# Design review: a minibinder for an elapid V-set domain protein

The target is an immunoglobulin V-set domain-containing protein from Elapidae.

Target sequence: QCYLLWVMKWAFEFSKLSVDHLITKSGENVTFKYWSNSDVAVNRMTWERVQPDCVDLIIQCADSEMPVYGSDYQNRVECISESSILLRDVTASDYGMYRFSYHKVNGENGTGWIKLTTNSNGKLKESI

Starting binder sequence: VPFEFTGAIVRAGDDYSFEIMYRSRDGLRALLLDPDGDEVWTVTATREDDSDEEPSLPEILAQALAAYEAMQ

Here is the predicted structure of the unmutated complex.
Amino acid sequence: QCYLLWVMKWAFEFSKLSVDHLITKSGENVTFKYWSNSDVAVNRMTWERVQPDCVDLIIQCADSEMPVYGSDYQNRVECISESSILLRDVTASDYGMYRFSYHKVNGENGTGWIKLTTNSNGKLKESI
Amino acid sequence: VPFEFTGAIVRAGDDYSFEIMYRSRDGLRALLLDPDGDEVWTVTATREDDSDEEPSLPEILAQALAAYEAMQ
Repeated sequence: QCYLLWVMKWAFEFSKLSVDHLITKSGENVTFKYWSNSDVAVNRMTWERVQPDCVDLIIQCADSEMPVYGSDYQNRVECISESSILLRDVTASDYGMYRFSYHKVNGENGTGWIKLTTNSNGKLKESI
Repeated sequence: VPFEFTGAIVRAGDDYSFEIMYRSRDGLRALLLDPDGDEVWTVTATREDDSDEEPSLPEILAQALAAYEAMQ
């Protein structure tokens, strides 16, 4: 949903991005997947954990190349396919926002967002 | 090395952060992360005057946050 607002000498436009939701229990494994509407193959995909103060690499998966692992995820993550990853042994610290960035063989690229939560309808936000 | 969406992360106020994607004298594009972490917004700011002043990034982001809060 987009909003156009006037503040002083600037016009601001806000556009809400779609965020897919995954629900899991602590101790389980979870699969993160990009659901493409296209038959065009993905040749590289980067997965990141996004927090208000930082963005950390989880894993980069690429066709015909070894994965590149984030330092905090080296034994917990693997590429399942060109468009999906497995994260093992989810803990409470894993709940939150994730971003993937894809590059397709035809040159198309883009991003998507996934929120990982527990079974409650509650937010994962913690007090600062 | 982060890809194109990994520009500078700037906290605005106590609870919000912006990831700067693009900046010039006349415009800004950023991602706004809401304090809840539940929502992500693209923020596009376009300059509406011909002033030669170069507002600082903190000033632009403070105005963007005020506009976002007014929208809520």

All structures and binding effects described here are computational predictions, with no experimental measurements behind them.

## Step 1: A45E

Binder A45, on strand 4, rests against target W10 and F12. Replacing it with glutamate is computed to be strongly unfavorable, and the starting design remains the template. No reliable complex is predicted, probably because a carboxylate is costly to bury among aromatic rings.

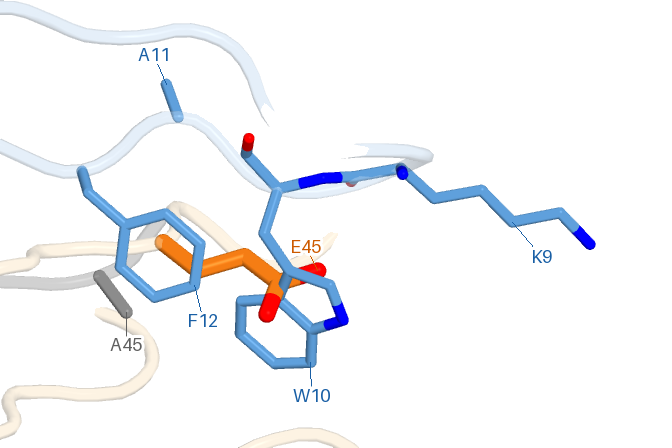
A45E overlaid on the template pose, with the old side chain gray, the new one orange and target K9, W10, A11 and F12 blue. In every panel, a dashed line is a polar contact in that particular model; the description keeps to bonds found in a majority of the models.

## Step 2: V43I and A45T

On binder strand 4, V43 touches target F14, while A45 touches target W10 and F12. The pair is expected to leave affinity about the same and is not adopted. Both new residues keep those partners, and binder T42 gains contacts with target S15 and L17. This face appears to tolerate modest, uncharged enlargement.

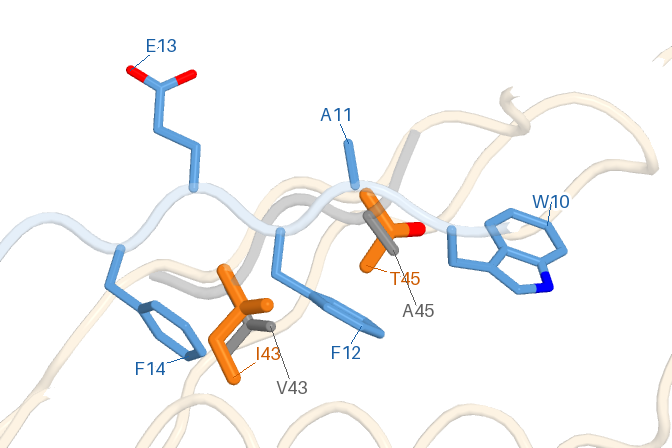
V43I and A45T beside target W10 through F14.

## Step 3: P35F

Binder P35 lies in a loop and has no consistent target contact. Phenylalanine here is expected to enhance affinity greatly, and the variant becomes the template. F35 lies against target V50, Q51 and P52, where its ring probably buries previously unused surface. Elsewhere, binder R11 reaches target P52, and binder T42 adds contact with target L17 and a hydrogen bond to the S15 backbone. Binder E48 loses target W10.

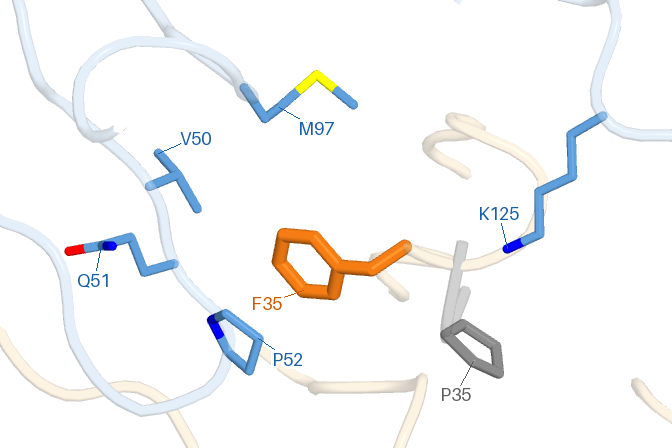
P35F with target V50, Q51, P52, M97 and K125.

## Step 4: T42K

Binder T42, on strand 4, bonds to the backbone of target S15 through both its main chain and its side chain, and touches target L17. Lysine is computed to be highly unfavorable, so T42 stays. The variant cannot be placed with confidence. Losing a short, branched residue that suits a strand and offers a hydroxyl may be responsible.

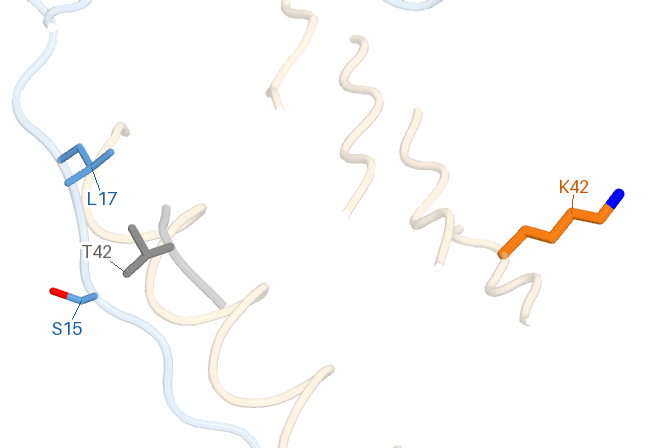
T42K superimposed on the template pose near target S15 and L17.

## Step 5: L32M and V43E

Binder L32, on strand 3, only grazes target F14, whereas binder V43 sits against it. Together the substitutions are expected to reduce affinity sharply and are discarded. No dependable binding mode emerges. A charge against the target's F14 ring is the likelier cause, although neither change is tested alone.

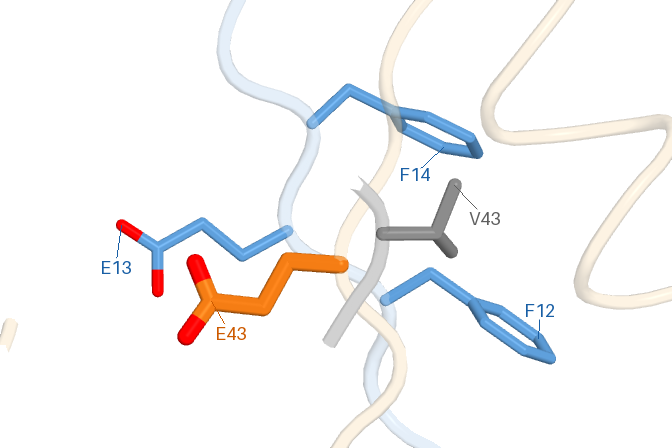
V43E overlaid on the template pose beside target F12, E13 and F14.

## Step 6: E19D

Binder E19, on strand 2, forms a salt bridge with target R99. Shortening it to aspartate is computed to be roughly neutral, and the template keeps E19. D19 makes the same bridge, suggesting that either acidic side chain has enough reach.

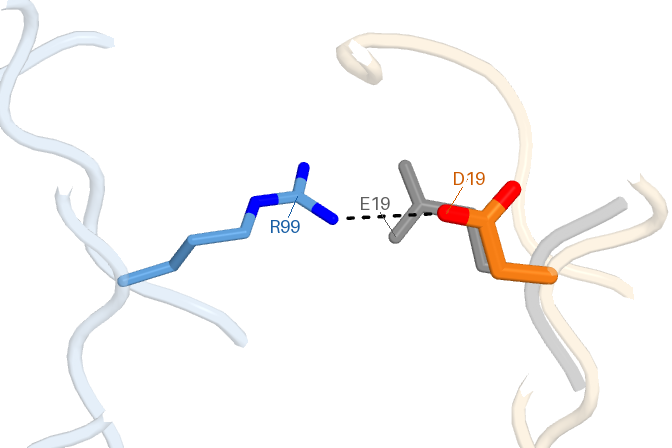
E19D and target R99.

## Step 7: S17Y and A67I

Binder S17, on strand 2, hydrogen-bonds to the backbone of target P52, and A67 in the binder's helix meets target F12 and F14. The combination is computed to be unfavorable and is not kept. Y17 trades the hydrogen bond for contact with target V50, P52 and V55, while I67 retains its partners. Other contacts disappear, including binder L31 with target W113 and binder V40 with target V19, so added bulk at either site may disturb the fit.

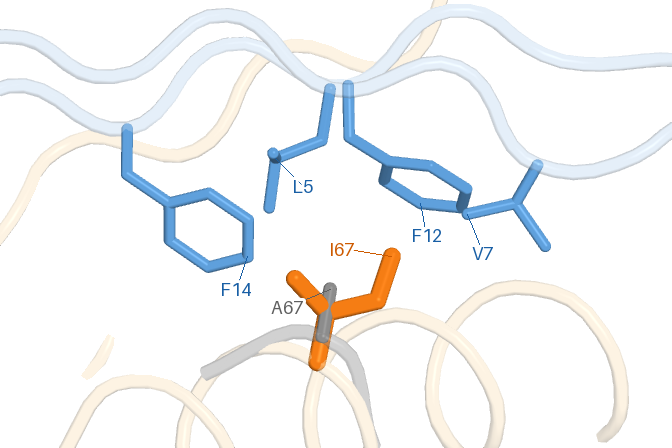
A67I among target L5, V7, F12 and F14.

## Step 8: T42R

Arginine replaces binder T42, the partner of target S15 and L17. It is expected to reduce affinity substantially, leaving the template as it is. R42 preserves the backbone pairing and the L17 contact but lacks the side-chain bond to S15, and binder R11 loses its salt bridge with target D53. As with lysine, a long cation seems a poor replacement for threonine.

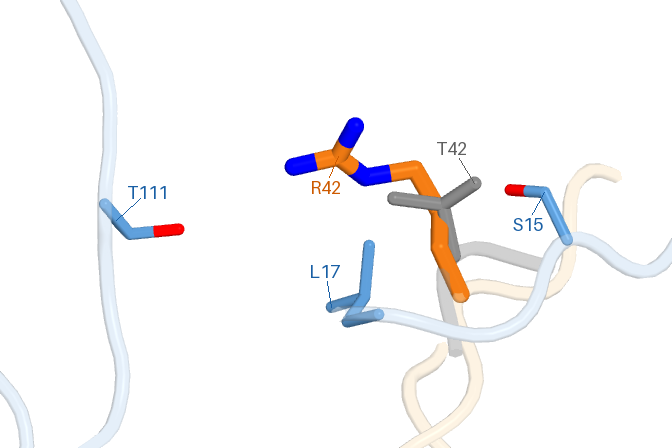
T42R with target S15, L17 and T111.

## Step 9: V40W

Binder V40, on strand 4, pairs with the backbone of target L17 and nestles among target L17, V19 and W113. Tryptophan is computed to be very unfavorable and is rejected. The prediction settles on no clear complex, plausibly because the indole is too large for this space.

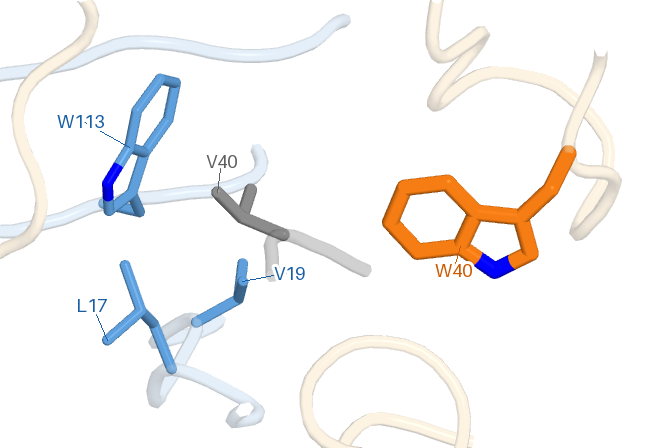
V40W placed on the template pose with target L17, V19 and W113.

## Step 10: L31N and R47Y

Binder L31, on strand 3, contacts target W113, and binder R47, on strand 4, lies along target M8 and W10. This pair is expected to reduce affinity markedly, so both original residues stay. The binder's placement becomes uncertain. Asparagine may remove useful nonpolar cover from target W113, but its effect cannot be separated from that of the tyrosine.

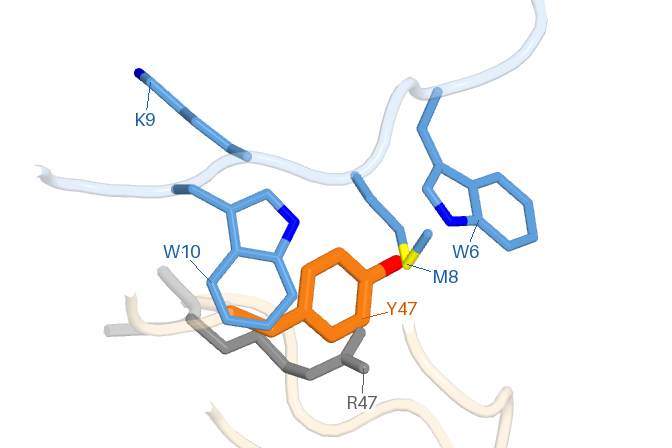
R47Y overlaid on the template pose near target W6, M8, K9 and W10.

## Step 11: V40Y

Tyrosine takes the place of binder V40 among target L17, V19 and W113. The substitution is computed to be strongly unfavorable, and valine is retained. As with tryptophan, no trustworthy pose results, which supports the idea that large rings do not fit here.

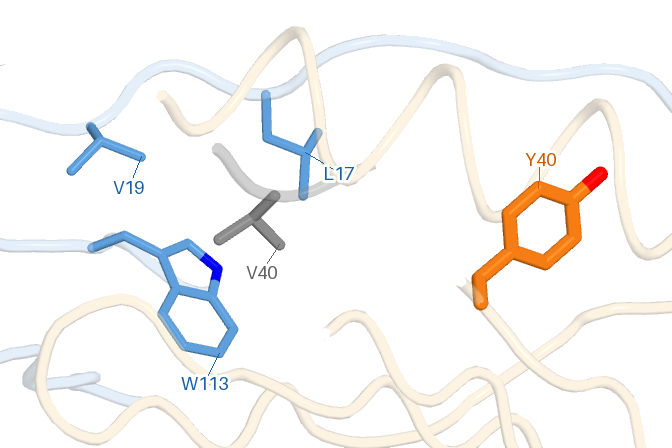
V40Y superimposed on the template pose with target L17, V19 and W113.

## Step 12: E48L and A64W

Binder loop residue E48 pairs with the backbone of target K9 and touches K9 and A11, while A64 in the binder's helix faces target F12. The two substitutions are expected to reduce affinity greatly and are not carried forward. No convincing complex is found. Tryptophan could crowd the helix against target F12, though this step does not isolate it.

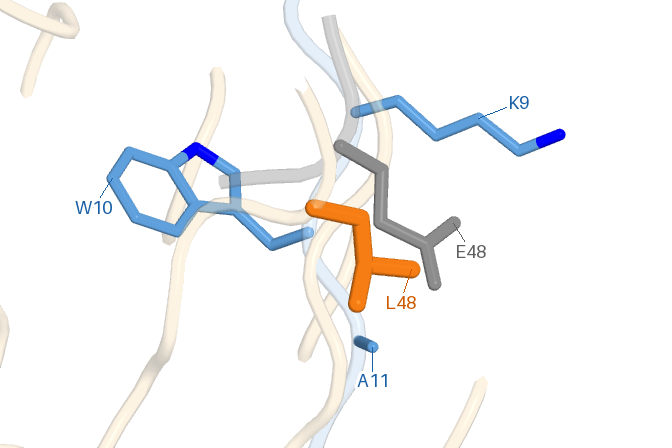
E48L placed on the template pose beside target K9, W10 and A11.

## Step 13: W41R

Binder W41, on strand 4, spreads across target F14, S15 and K16. Arginine is computed to be highly unfavorable, and the template is unchanged. The variant has no well-defined bound position. It probably suffers from losing a broad aromatic surface and bringing positive charge near target K16.

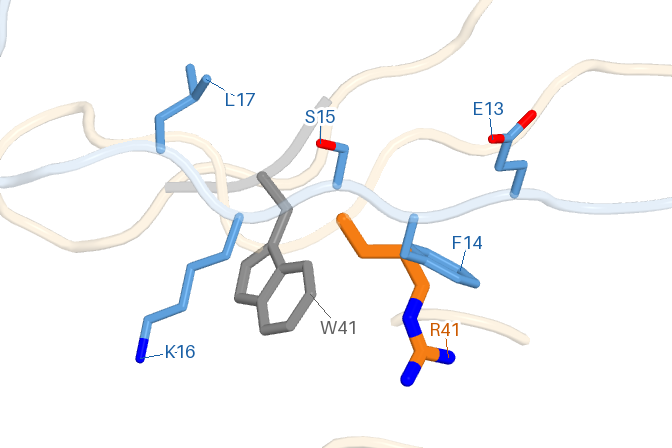
W41R overlaid on the template pose along target E13 through L17.

## Step 14: D36A and E48L

Both sites are in binder loops: D36 has no lasting target contact, and E48 touches target K9 and A11. The pair is expected to enhance affinity, and both substitutions join P35F in the template. L48 keeps those contacts and the backbone bond to K9 while adding target M8 and W10. Binder F5 also gains target R99 and T111, although binder D49 loses a hydrogen bond to target K9 and binder P55 loses target M8.

Wider nonpolar contact by leucine is a plausible explanation, but D36A may contribute. The result also points toward A64W as the main liability in step 12.

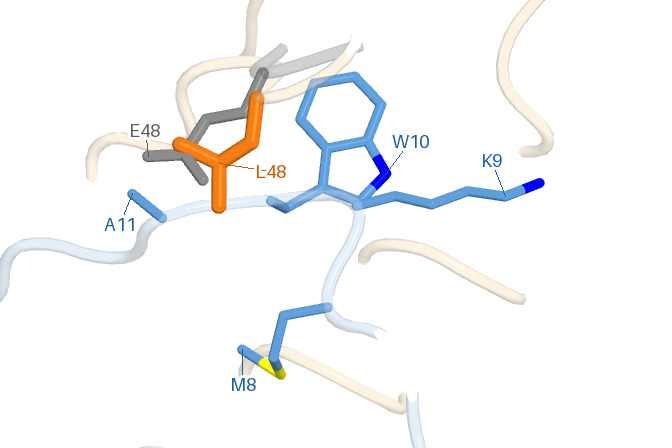
E48L with target M8, K9, W10 and A11.

## Step 15: A12M and T42K

Binder A12, on strand 1, has no regular target partner, while binder T42 engages target S15 and L17. The combination is computed to be very unfavorable and is dropped. M12 only brushes target P52. K42 keeps the backbone pairing and L17 contact without threonine's side-chain bond, and binder F5 loses target R99 and T111. Given step 4, lysine is the probable cause.

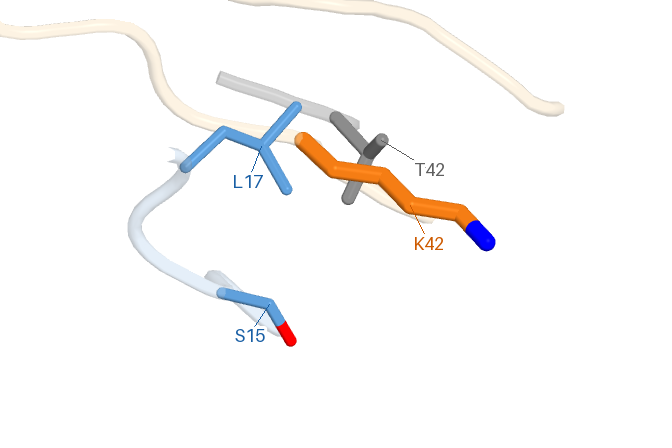
T42K beside target S15 and L17.

## Step 16: L33I and D38G

Binder L33, on strand 3, touches target V50 and W113, and binder D38, on strand 4, forms a salt bridge with target K115. Changing both is expected to reduce affinity severely, so neither substitution is kept. The binder shifts, neither new residue holds a target contact, and binder S17 loses its bond to target P52. Lost packing, the missing charge pair and glycine's flexibility could all contribute.

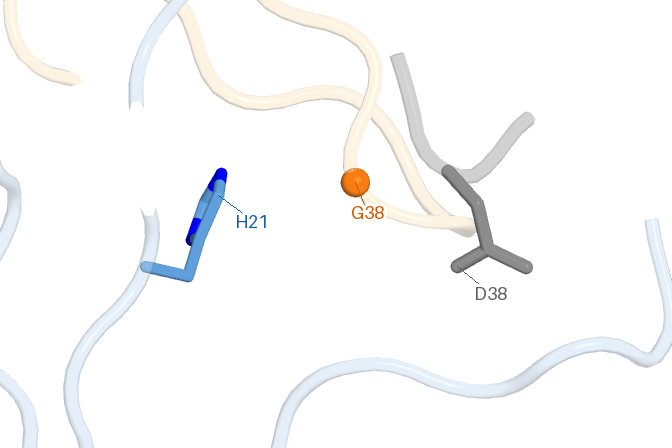
D38G near target H21, with the earlier binder superimposed on the new pose.

## Step 17: V1D and F35Y

V1, at the binder's N terminus, makes no persistent target contact, while binder F35 covers target V50, Q51 and P52. The pair is computed to be strongly unfavorable, and the template stands. With no reliable complex, contacts cannot explain the result. Either the added hydroxyl or the new terminal charge could be at fault.

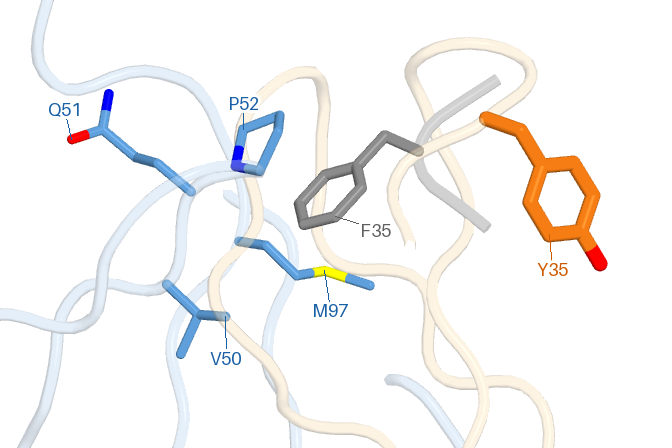
F35Y overlaid on the template pose with target V50, Q51, P52 and M97.

## Final design

The best design carries P35F, D36A and E48L. Its interface is predicted with confidence, and the substitutions together are expected to enhance affinity greatly over the start.

Final binder sequence: VPFEFTGAIVRAGDDYSFEIMYRSRDGLRALLLDFAGDEVWTVTATRLDDSDEEPSLPEILAQALAAYEAMQ

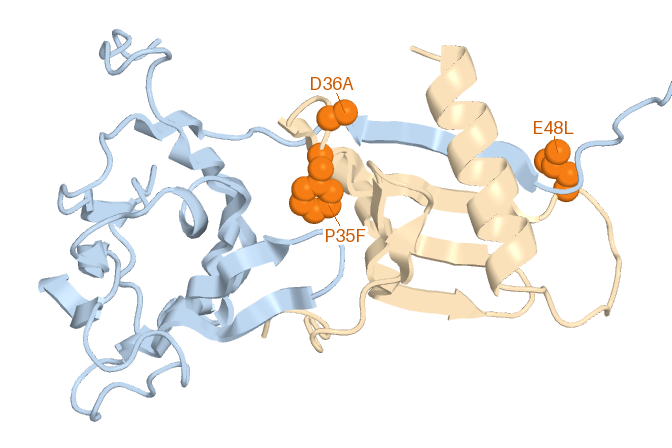
The final complex, with the target pale blue, the binder pale orange and the P35F, D36A and E48L side chains as orange spheres.

## What this target wants from a binder

The predictions favor a binder strand paired along the target's K9 to L17 segment, with binder positions 40, 42, 44, 46 and 48 making backbone hydrogen bonds. They favor compact valine at 40, tryptophan at 41 and threonine at 42. Binder positions 43 and 45 suit modest, uncharged side chains against target F14 and F12, rings that the binder's helix also covers.

Around this core, the models favor phenylalanine at binder position 35 against target V50 to P52, and leucine at 48 together with alanine at 36. The best design retains binder L31 and L33 against target W113. Binder R11, E19, D38 and E39 form salt bridges with target D53, R99, K115 and K16, respectively, and aspartate serves about equally at 19.

In the binder, the predictions argue against large aromatics at 40, arginine at 41, long cations at 42 and glutamate at 45. Evidence against charge at 43, bulk at 64 and changes to L31, L33, F35 or D38 is less certain, because it comes only from paired substitutions.